Engineer: The target is a carrier domain-containing protein from Actinomycetes: MTQTPSAEQISTRVRNTLRSVLGEALDAVADADELRERLGDRFDSLRAVECITRIEEEFGIEVDFVGHDVRYEFASLERIARFVNWQLEDQRAVEGSTAGGH

The starting antibody Fv, numbered sequentially along each chain, is: VH: EVQLVESGGGLVQPGGSLRLSCAASGFRLSRYSMNWVRQAPGKGLEWVGQINVKYYDSTTHYAESVKGRFTISRDDSKNSLYLQMNSLKTEDTAVYYCARGLSRSPQANYWGQGTTVTVSS VL: DIVMTQTPLSLSVTPGQPASISCKSSQSLVFLDVLQLLNWVLQKPGQSPQRLIYEASKRLSGVPDRFSGSGSGTDFTLKISRVEAEDVGVYYCMQGVTLWTFGQGTKLEIK

Analyst: All structures, and all verdicts on whether a mutation helps, harms or maintains binding, are computed rather than measured.

Engineer: With the starting design as the reference, what does light Leu35Trp do?

Analyst: It ranks worse. Leucine rests against target Val49 and Phe65, and tryptophan also reaches Ile52. Contacts shift elsewhere, however: some form, but light Phe31 leaves target Val66 and heavy Arg31 loses its salt bridge to target Asp90. The bulky ring may fit only by displacing the rest of the interface.

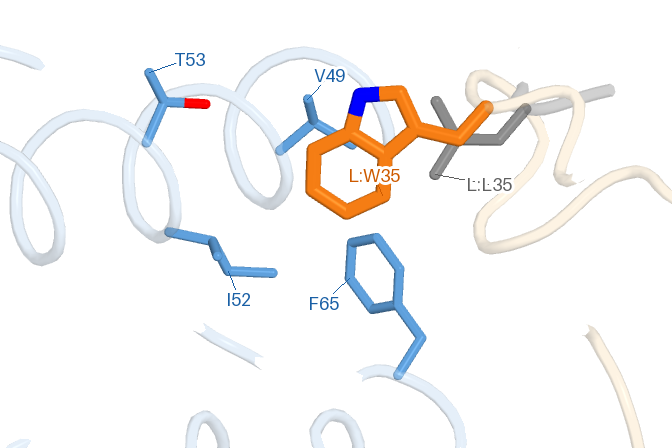
Light Leu35Trp, with the old side chain gray, the new one orange, and target Val49, Ile52, Thr53 and Phe65 blue. Only one of the repeated predictions is pictured each time, with dashes for its possible hydrogen bonds; a bond that most other predictions lack is treated as absent in the text.

Engineer: And heavy Leu102Ala, in CDR-H3?

Analyst: The ranking is about the same, so the reference stays. Leucine only grazes target Val63, Asp64 and Phe65, and alanine still brushes Asp64, so there seems to be little to lose.

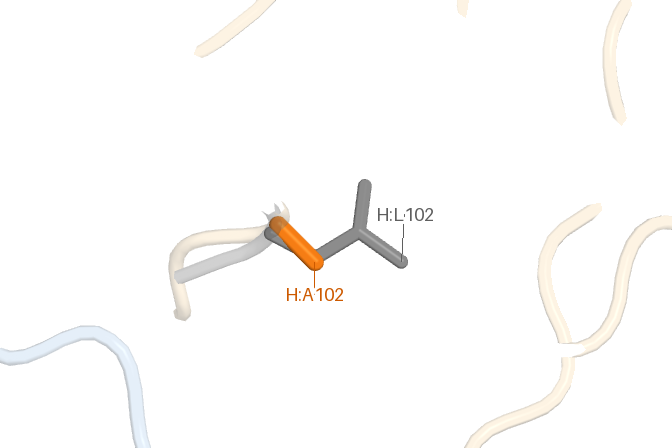
Heavy Leu102Ala, with no target residue near enough to draw.

Engineer: What about heavy Arg104Leu, heavy Tyr110Glu and light Val34Lys together?

Analyst: That variant ranks far worse. In the reference, heavy Arg104 hydrogen-bonds to target Thr53 and lies against Phe65, heavy Tyr110 hydrogen-bonds to target Glu62, and light Val34 touches target Ser45 and Leu46. The variant cannot be placed reliably on the target, so its contacts are unknown. Leucine has no side-chain donor, and glutamate could repel target Glu62, but no mutation can be singled out.

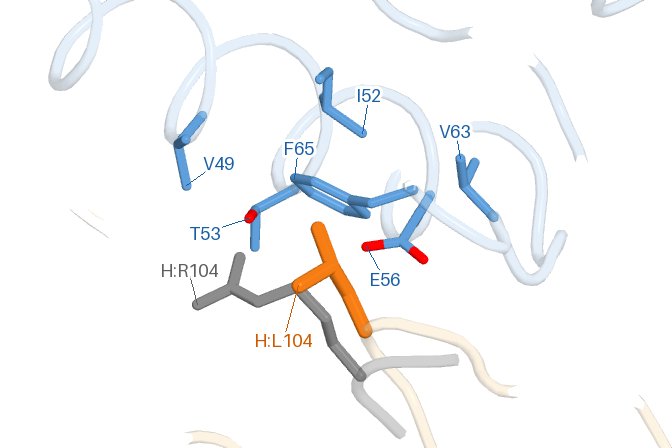
Heavy Arg104Leu, overlaid on the reference pose, with target Val49, Ile52, Thr53, Glu56, Val63 and Phe65.

Engineer: How does the combination of heavy Arg31Tyr, Tyr55Phe and Leu102Val fare?

Analyst: Worse than the reference. Heavy Tyr31 keeps the backbone hydrogen bond to target His68, but gives up arginine's salt bridge to Asp90 and its packing against Trp86. Heavy Phe55 still meets target Trp86, and heavy Val102 remains marginal. The clearest losses are at heavy position 31, though this variant does not isolate them.

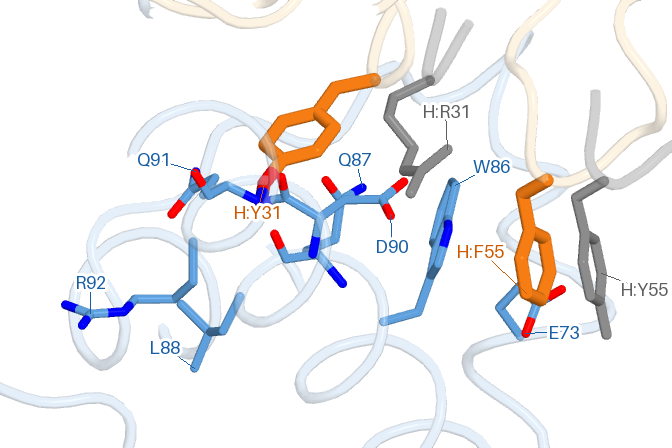
Heavy Arg31Tyr and Tyr55Phe near target Glu73, Trp86, Gln87 and Asp90.

Engineer: And heavy Tyr56Thr with light Leu32Phe and light Val97Glu?

Analyst: Together they rank far worse. Heavy Tyr56 hydrogen-bonds to target Glu73 and the His68 backbone, whereas threonine makes no lasting contact. Light Phe32 trades target Phe65 for Ala48 and Val49, and light Glu97 puts a charge near nonpolar target Val66. Heavy Arg31 also loses its hold on target Trp86 and its salt bridge to Asp90. Any of these could contribute.

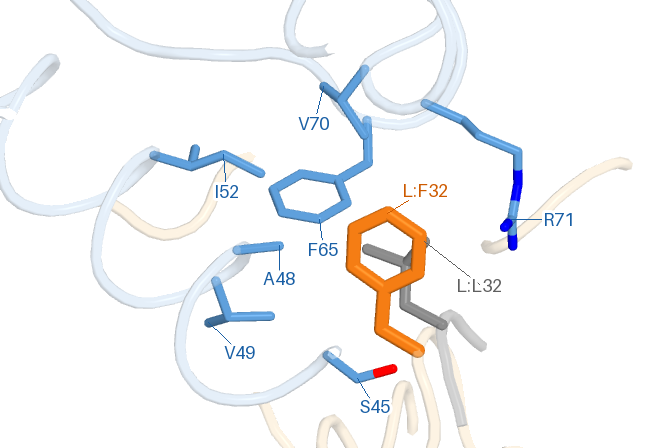
Light Leu32Phe among target Ser45, Ala48, Val49, Phe65 and Arg71.

Engineer: What happens with light Leu35Thr?

Analyst: It ranks level with the reference and is not kept. The smaller threonine retains target Phe65 but lets go of Val49. Heavy Arg104 gains a salt bridge to target Glu56, while heavy Ser33 loses its hydrogen bond to target Asp64. This position seems to tolerate shrinking better than enlargement to tryptophan.

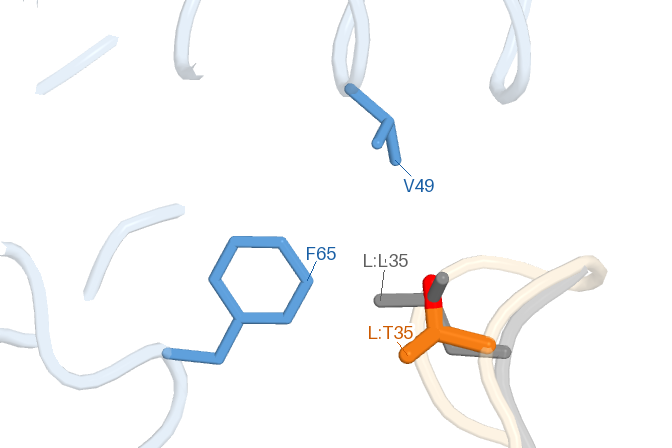
Light Leu35Thr beside target Val49 and Phe65.

Engineer: What about heavy Arg31Lys, in CDR-H1?

Analyst: This ranks better and becomes the reference. The backbone hydrogen bond to target His68 and the packing against Trp86 survive. Lysine drops the salt bridge to target Asp90, but hydrogen-bonds to the Trp86 backbone and lies along Gln87. Its slender chain and compact charged tip may suit this helix better, and the salt bridge appears dispensable.

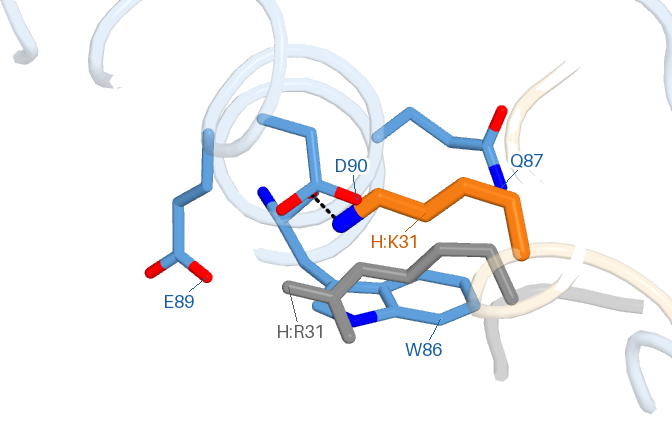
Heavy Arg31Lys with target Trp86, Gln87, Glu89 and Asp90.

Engineer: And light Asp33Glu?

Analyst: The rank hardly moves, so aspartate stays. Either carboxylate hydrogen-bonds to target Ser45, so the extra length seems to offer little, even with heavy Tyr55 now touching target Glu73.

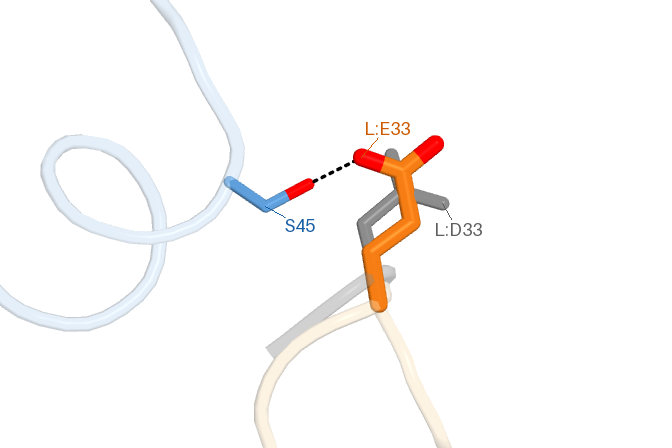
Light Asp33Glu next to target Ser45.

Engineer: How does heavy Tyr55Glu, in CDR-H2, compare?

Analyst: It ranks far worse. Glutamate keeps tyrosine's contact with target Trp86 and even adds a hydrogen bond to it, but heavy Lys31 loses its packing and hydrogen bond there. The new negative charge also sits near target Glu73. Repulsion and the disturbed lysine plausibly outweigh the added bond.

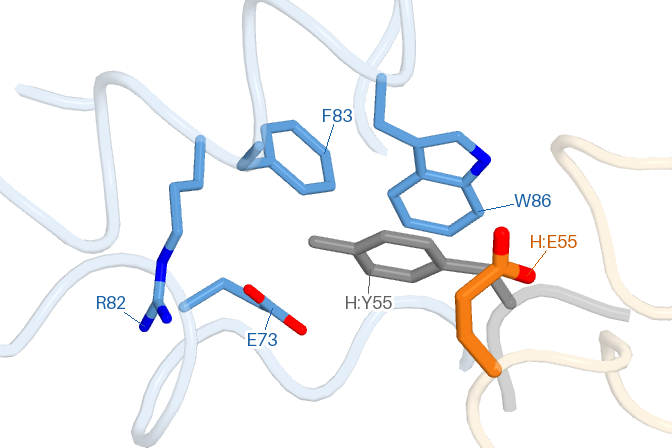
Heavy Tyr55Glu facing target Glu73, Arg82, Phe83 and Trp86.

Engineer: What does heavy Tyr56Arg do?

Analyst: It comes out about even, and tyrosine is retained. Arginine replaces the hydrogen bonds to target His68 and Glu73 with salt bridges to Asp69 and Glu73. Meanwhile heavy Tyr32 loses its bond to the target Glu62 backbone, and heavy Val53 leaves target Trp86. The charge suits this acidic patch, but gains and losses seem to cancel.

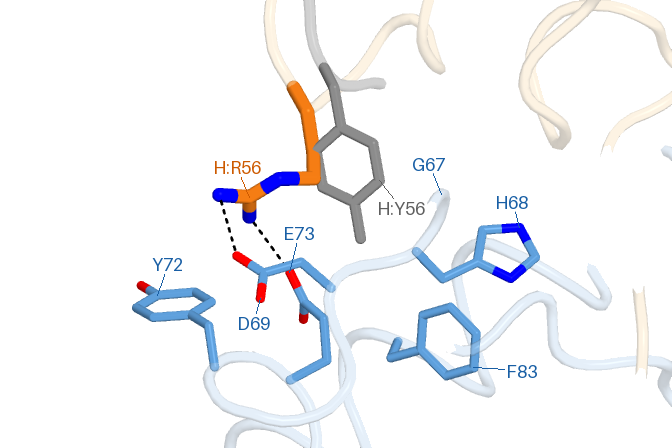
Heavy Tyr56Arg near target Gly67, His68, Asp69 and Glu73.

Engineer: And heavy Asn52Arg?

Analyst: There is no clear change in rank, so the reference stands. Arginine keeps asparagine's hydrogen bond to the target Gly67 backbone and adds a salt bridge to Asp69. At target Glu62, a hydrogen bond from heavy Ser105 replaces that from heavy Ser103. Pairing charges means stripping water from them, which may offset the benefit.

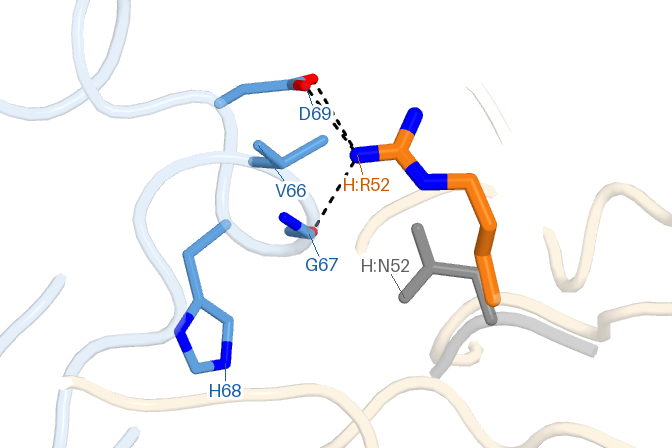
Heavy Asn52Arg along target Val66, Gly67, His68 and Asp69.

Engineer: How about heavy Ser103Thr, in CDR-H3?

Analyst: Threonine ranks better and joins heavy Lys31 in the reference. It preserves serine's hydrogen bond to target Glu62 and also nestles against Glu62, Val63 and Asp64. The added methyl probably fills space along this loop while the hydroxyl keeps its role. The gain comes despite heavy Tyr110 losing its hydrogen bond to target Glu62.

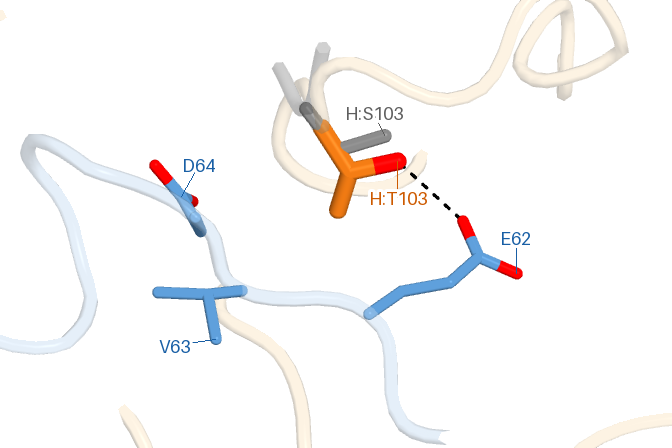
Heavy Ser103Thr against target Glu62, Val63 and Asp64.

Engineer: What happens with light Phe31Trp, in CDR-L1?

Analyst: The two rank alike, so phenylalanine stays. It covers target Phe65, Val66, Val70 and Arg71, while tryptophan keeps only Phe65 and Val70. Heavy Lys31 comes away from target Trp86, but new hydrogen bonds from heavy Ser33 to target Asp64 and heavy Tyr56 to target Asp69 may compensate.

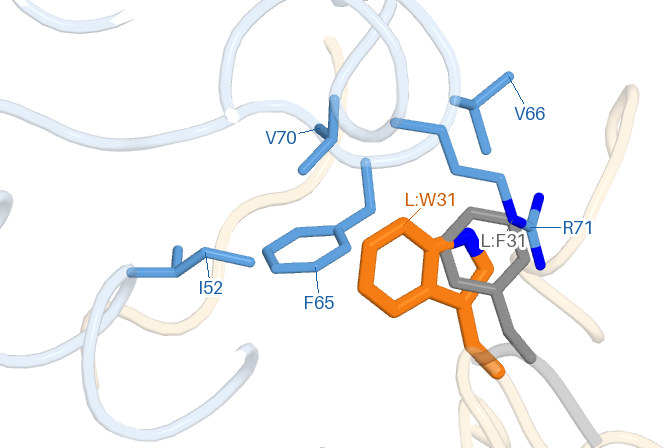
Light Phe31Trp among target Ile52, Phe65, Val66, Val70 and Arg71.

Engineer: And light Val97Leu, in CDR-L3?

Analyst: It is roughly a tie and is not carried forward. Either side chain merely skims target Val66, and light Phe31 loses its contact with that residue. The longer chain apparently finds nothing useful to fill.

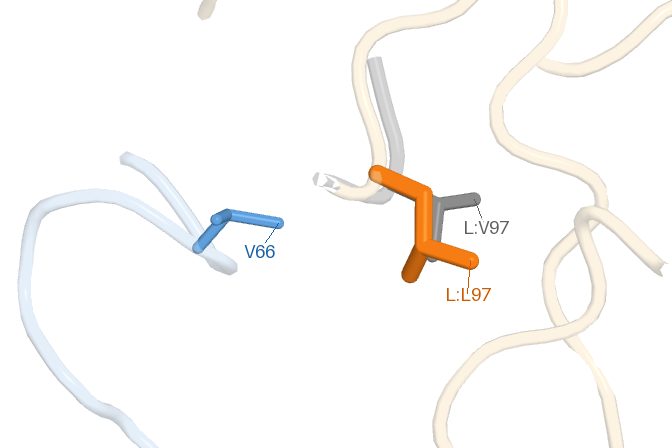
Light Val97Leu beside target Val66.

Engineer: What about heavy Asn52Arg, heavy Tyr55Arg and light Gly96Ser together?

Analyst: The variant ranks better, and all three enter the reference. Heavy Arg55 lies against target Trp86, as tyrosine does, and adds a salt bridge to Glu73. Heavy Arg52 keeps the hydrogen bond to the target Gly67 backbone, and light Ser96, like glycine, only brushes target Val66. The new charge pair is a plausible explanation, given how poorly glutamate fares at heavy position 55, but no variant isolates it.

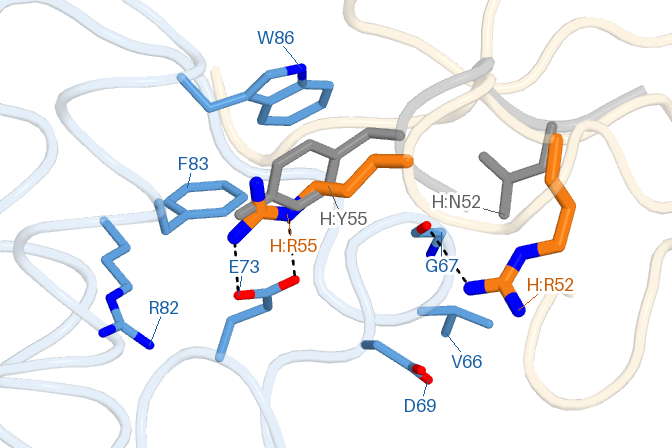
Heavy Tyr55Arg and Asn52Arg with target Gly67, Asp69, Glu73 and Trp86.

Engineer: How does heavy Ala108Gly fare?

Analyst: About the same, leaving the reference as it is. Alanine scarcely reaches target Glu62, and glycine has no persistent contact. Heavy Arg28 also parts from target Asp90, which suggests that this edge of the interface contributes little.

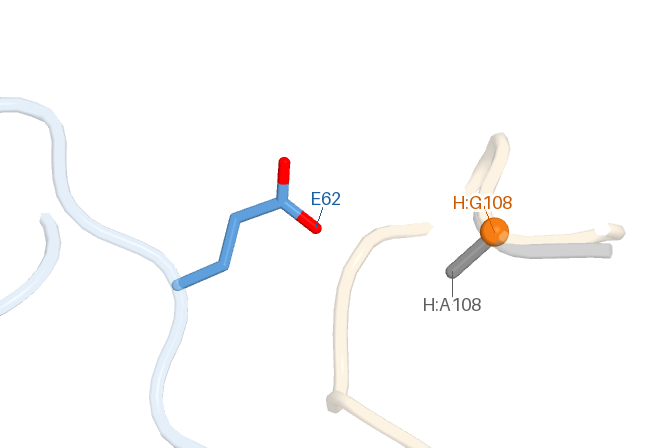
Heavy Ala108Gly near target Glu62.

Engineer: And heavy Tyr32Leu, Arg55Tyr and Ser105Asn in one variant?

Analyst: Its rank is essentially unchanged, and none is kept. Heavy Leu32 loses tyrosine's hydrogen bond to the target Glu62 backbone, and heavy Tyr55 keeps target Trp86 but forfeits the Glu73 salt bridge. In return, heavy Asn105 hydrogen-bonds to target Glu62 and heavy Arg104 pairs with target Glu56. Either these offset the losses, or the lost contacts matter less than they appear to.

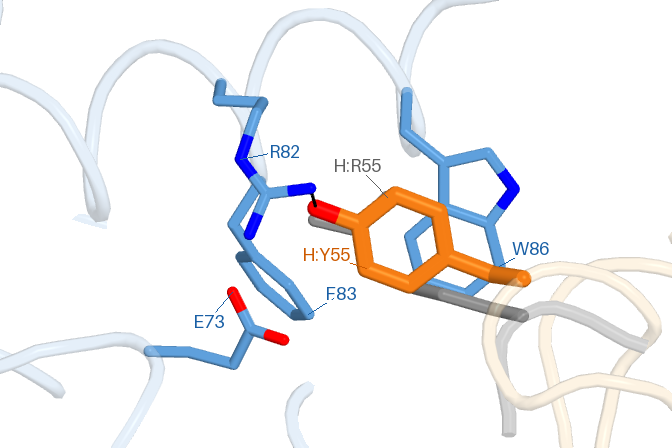
Heavy Arg55Tyr facing target Glu73, Arg82, Phe83 and Trp86.

Engineer: What about heavy Ser105Thr with light Leu35Phe and light Ser96Thr?

Analyst: This set ranks far worse. The local contacts do not explain it: heavy Thr105 adds a hydrogen bond to target Glu62, light Phe35 retains target Val49 and Phe65, and light Thr96 still grazes target Val66. Elsewhere, despite some gains, heavy Lys31 stops packing against target Trp86, and heavy Tyr32 and Arg52 lose their bonds to the target backbone. Three larger side chains may together shift the fit.

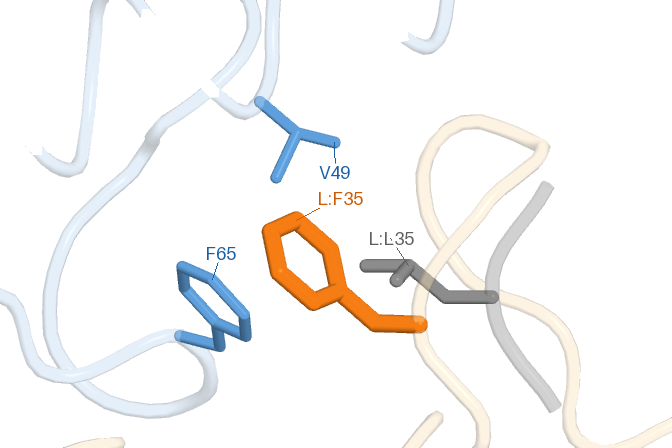
Light Leu35Phe beside target Val49 and Phe65.

Engineer: Which design ranks best overall?

Analyst: The one carrying heavy Arg31Lys, Asn52Arg, Tyr55Arg and Ser103Thr with light Gly96Ser. It ranks far better than the start, and its interface is predicted with confidence. Its sequence is: VH: EVQLVESGGGLVQPGGSLRLSCAASGFRLSKYSMNWVRQAPGKGLEWVGQIRVKRYDSTTHYAESVKGRFTISRDDSKNSLYLQMNSLKTEDTAVYYCARGLTRSPQANYWGQGTTVTVSS VL: DIVMTQTPLSLSVTPGQPASISCKSSQSLVFLDVLQLLNWVLQKPGQSPQRLIYEASKRLSGVPDRFSGSGSGTDFTLKISRVEAEDVGVYYCMQSVTLWTFGQGTKLEIK

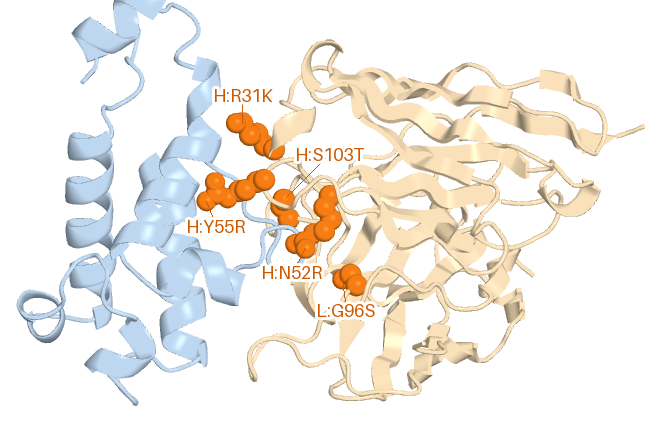
The final complex, with the target pale blue, the binder pale orange and side chains that differ from the start as orange spheres.

Engineer: What does this target want from a binder?

Analyst: The predictions favor hydrogen-bond donors and positive charges that also pack closely against its acidic surface. Around target Trp86 and Glu73, that means lysine at heavy 31, and arginine or tyrosine at heavy 55 and 56. Around target Glu62, they favor threonine over serine at heavy 103, alongside the salt bridge from heavy Arg100. Asparagine or arginine at heavy 52 serves the target Gly67 backbone, while heavy Arg104 spans target Thr53 and Phe65.

On the nonpolar patch around target Val49 and Phe65, they favor an aromatic ring at light 31 and a modestly sized side chain, leucine or threonine, at light 35. They disfavor tryptophan at light 35 and, strongly, glutamate at heavy 55. An added salt bridge or hydrogen bond does not by itself raise predicted binding, so each should be weighed against what it disturbs elsewhere.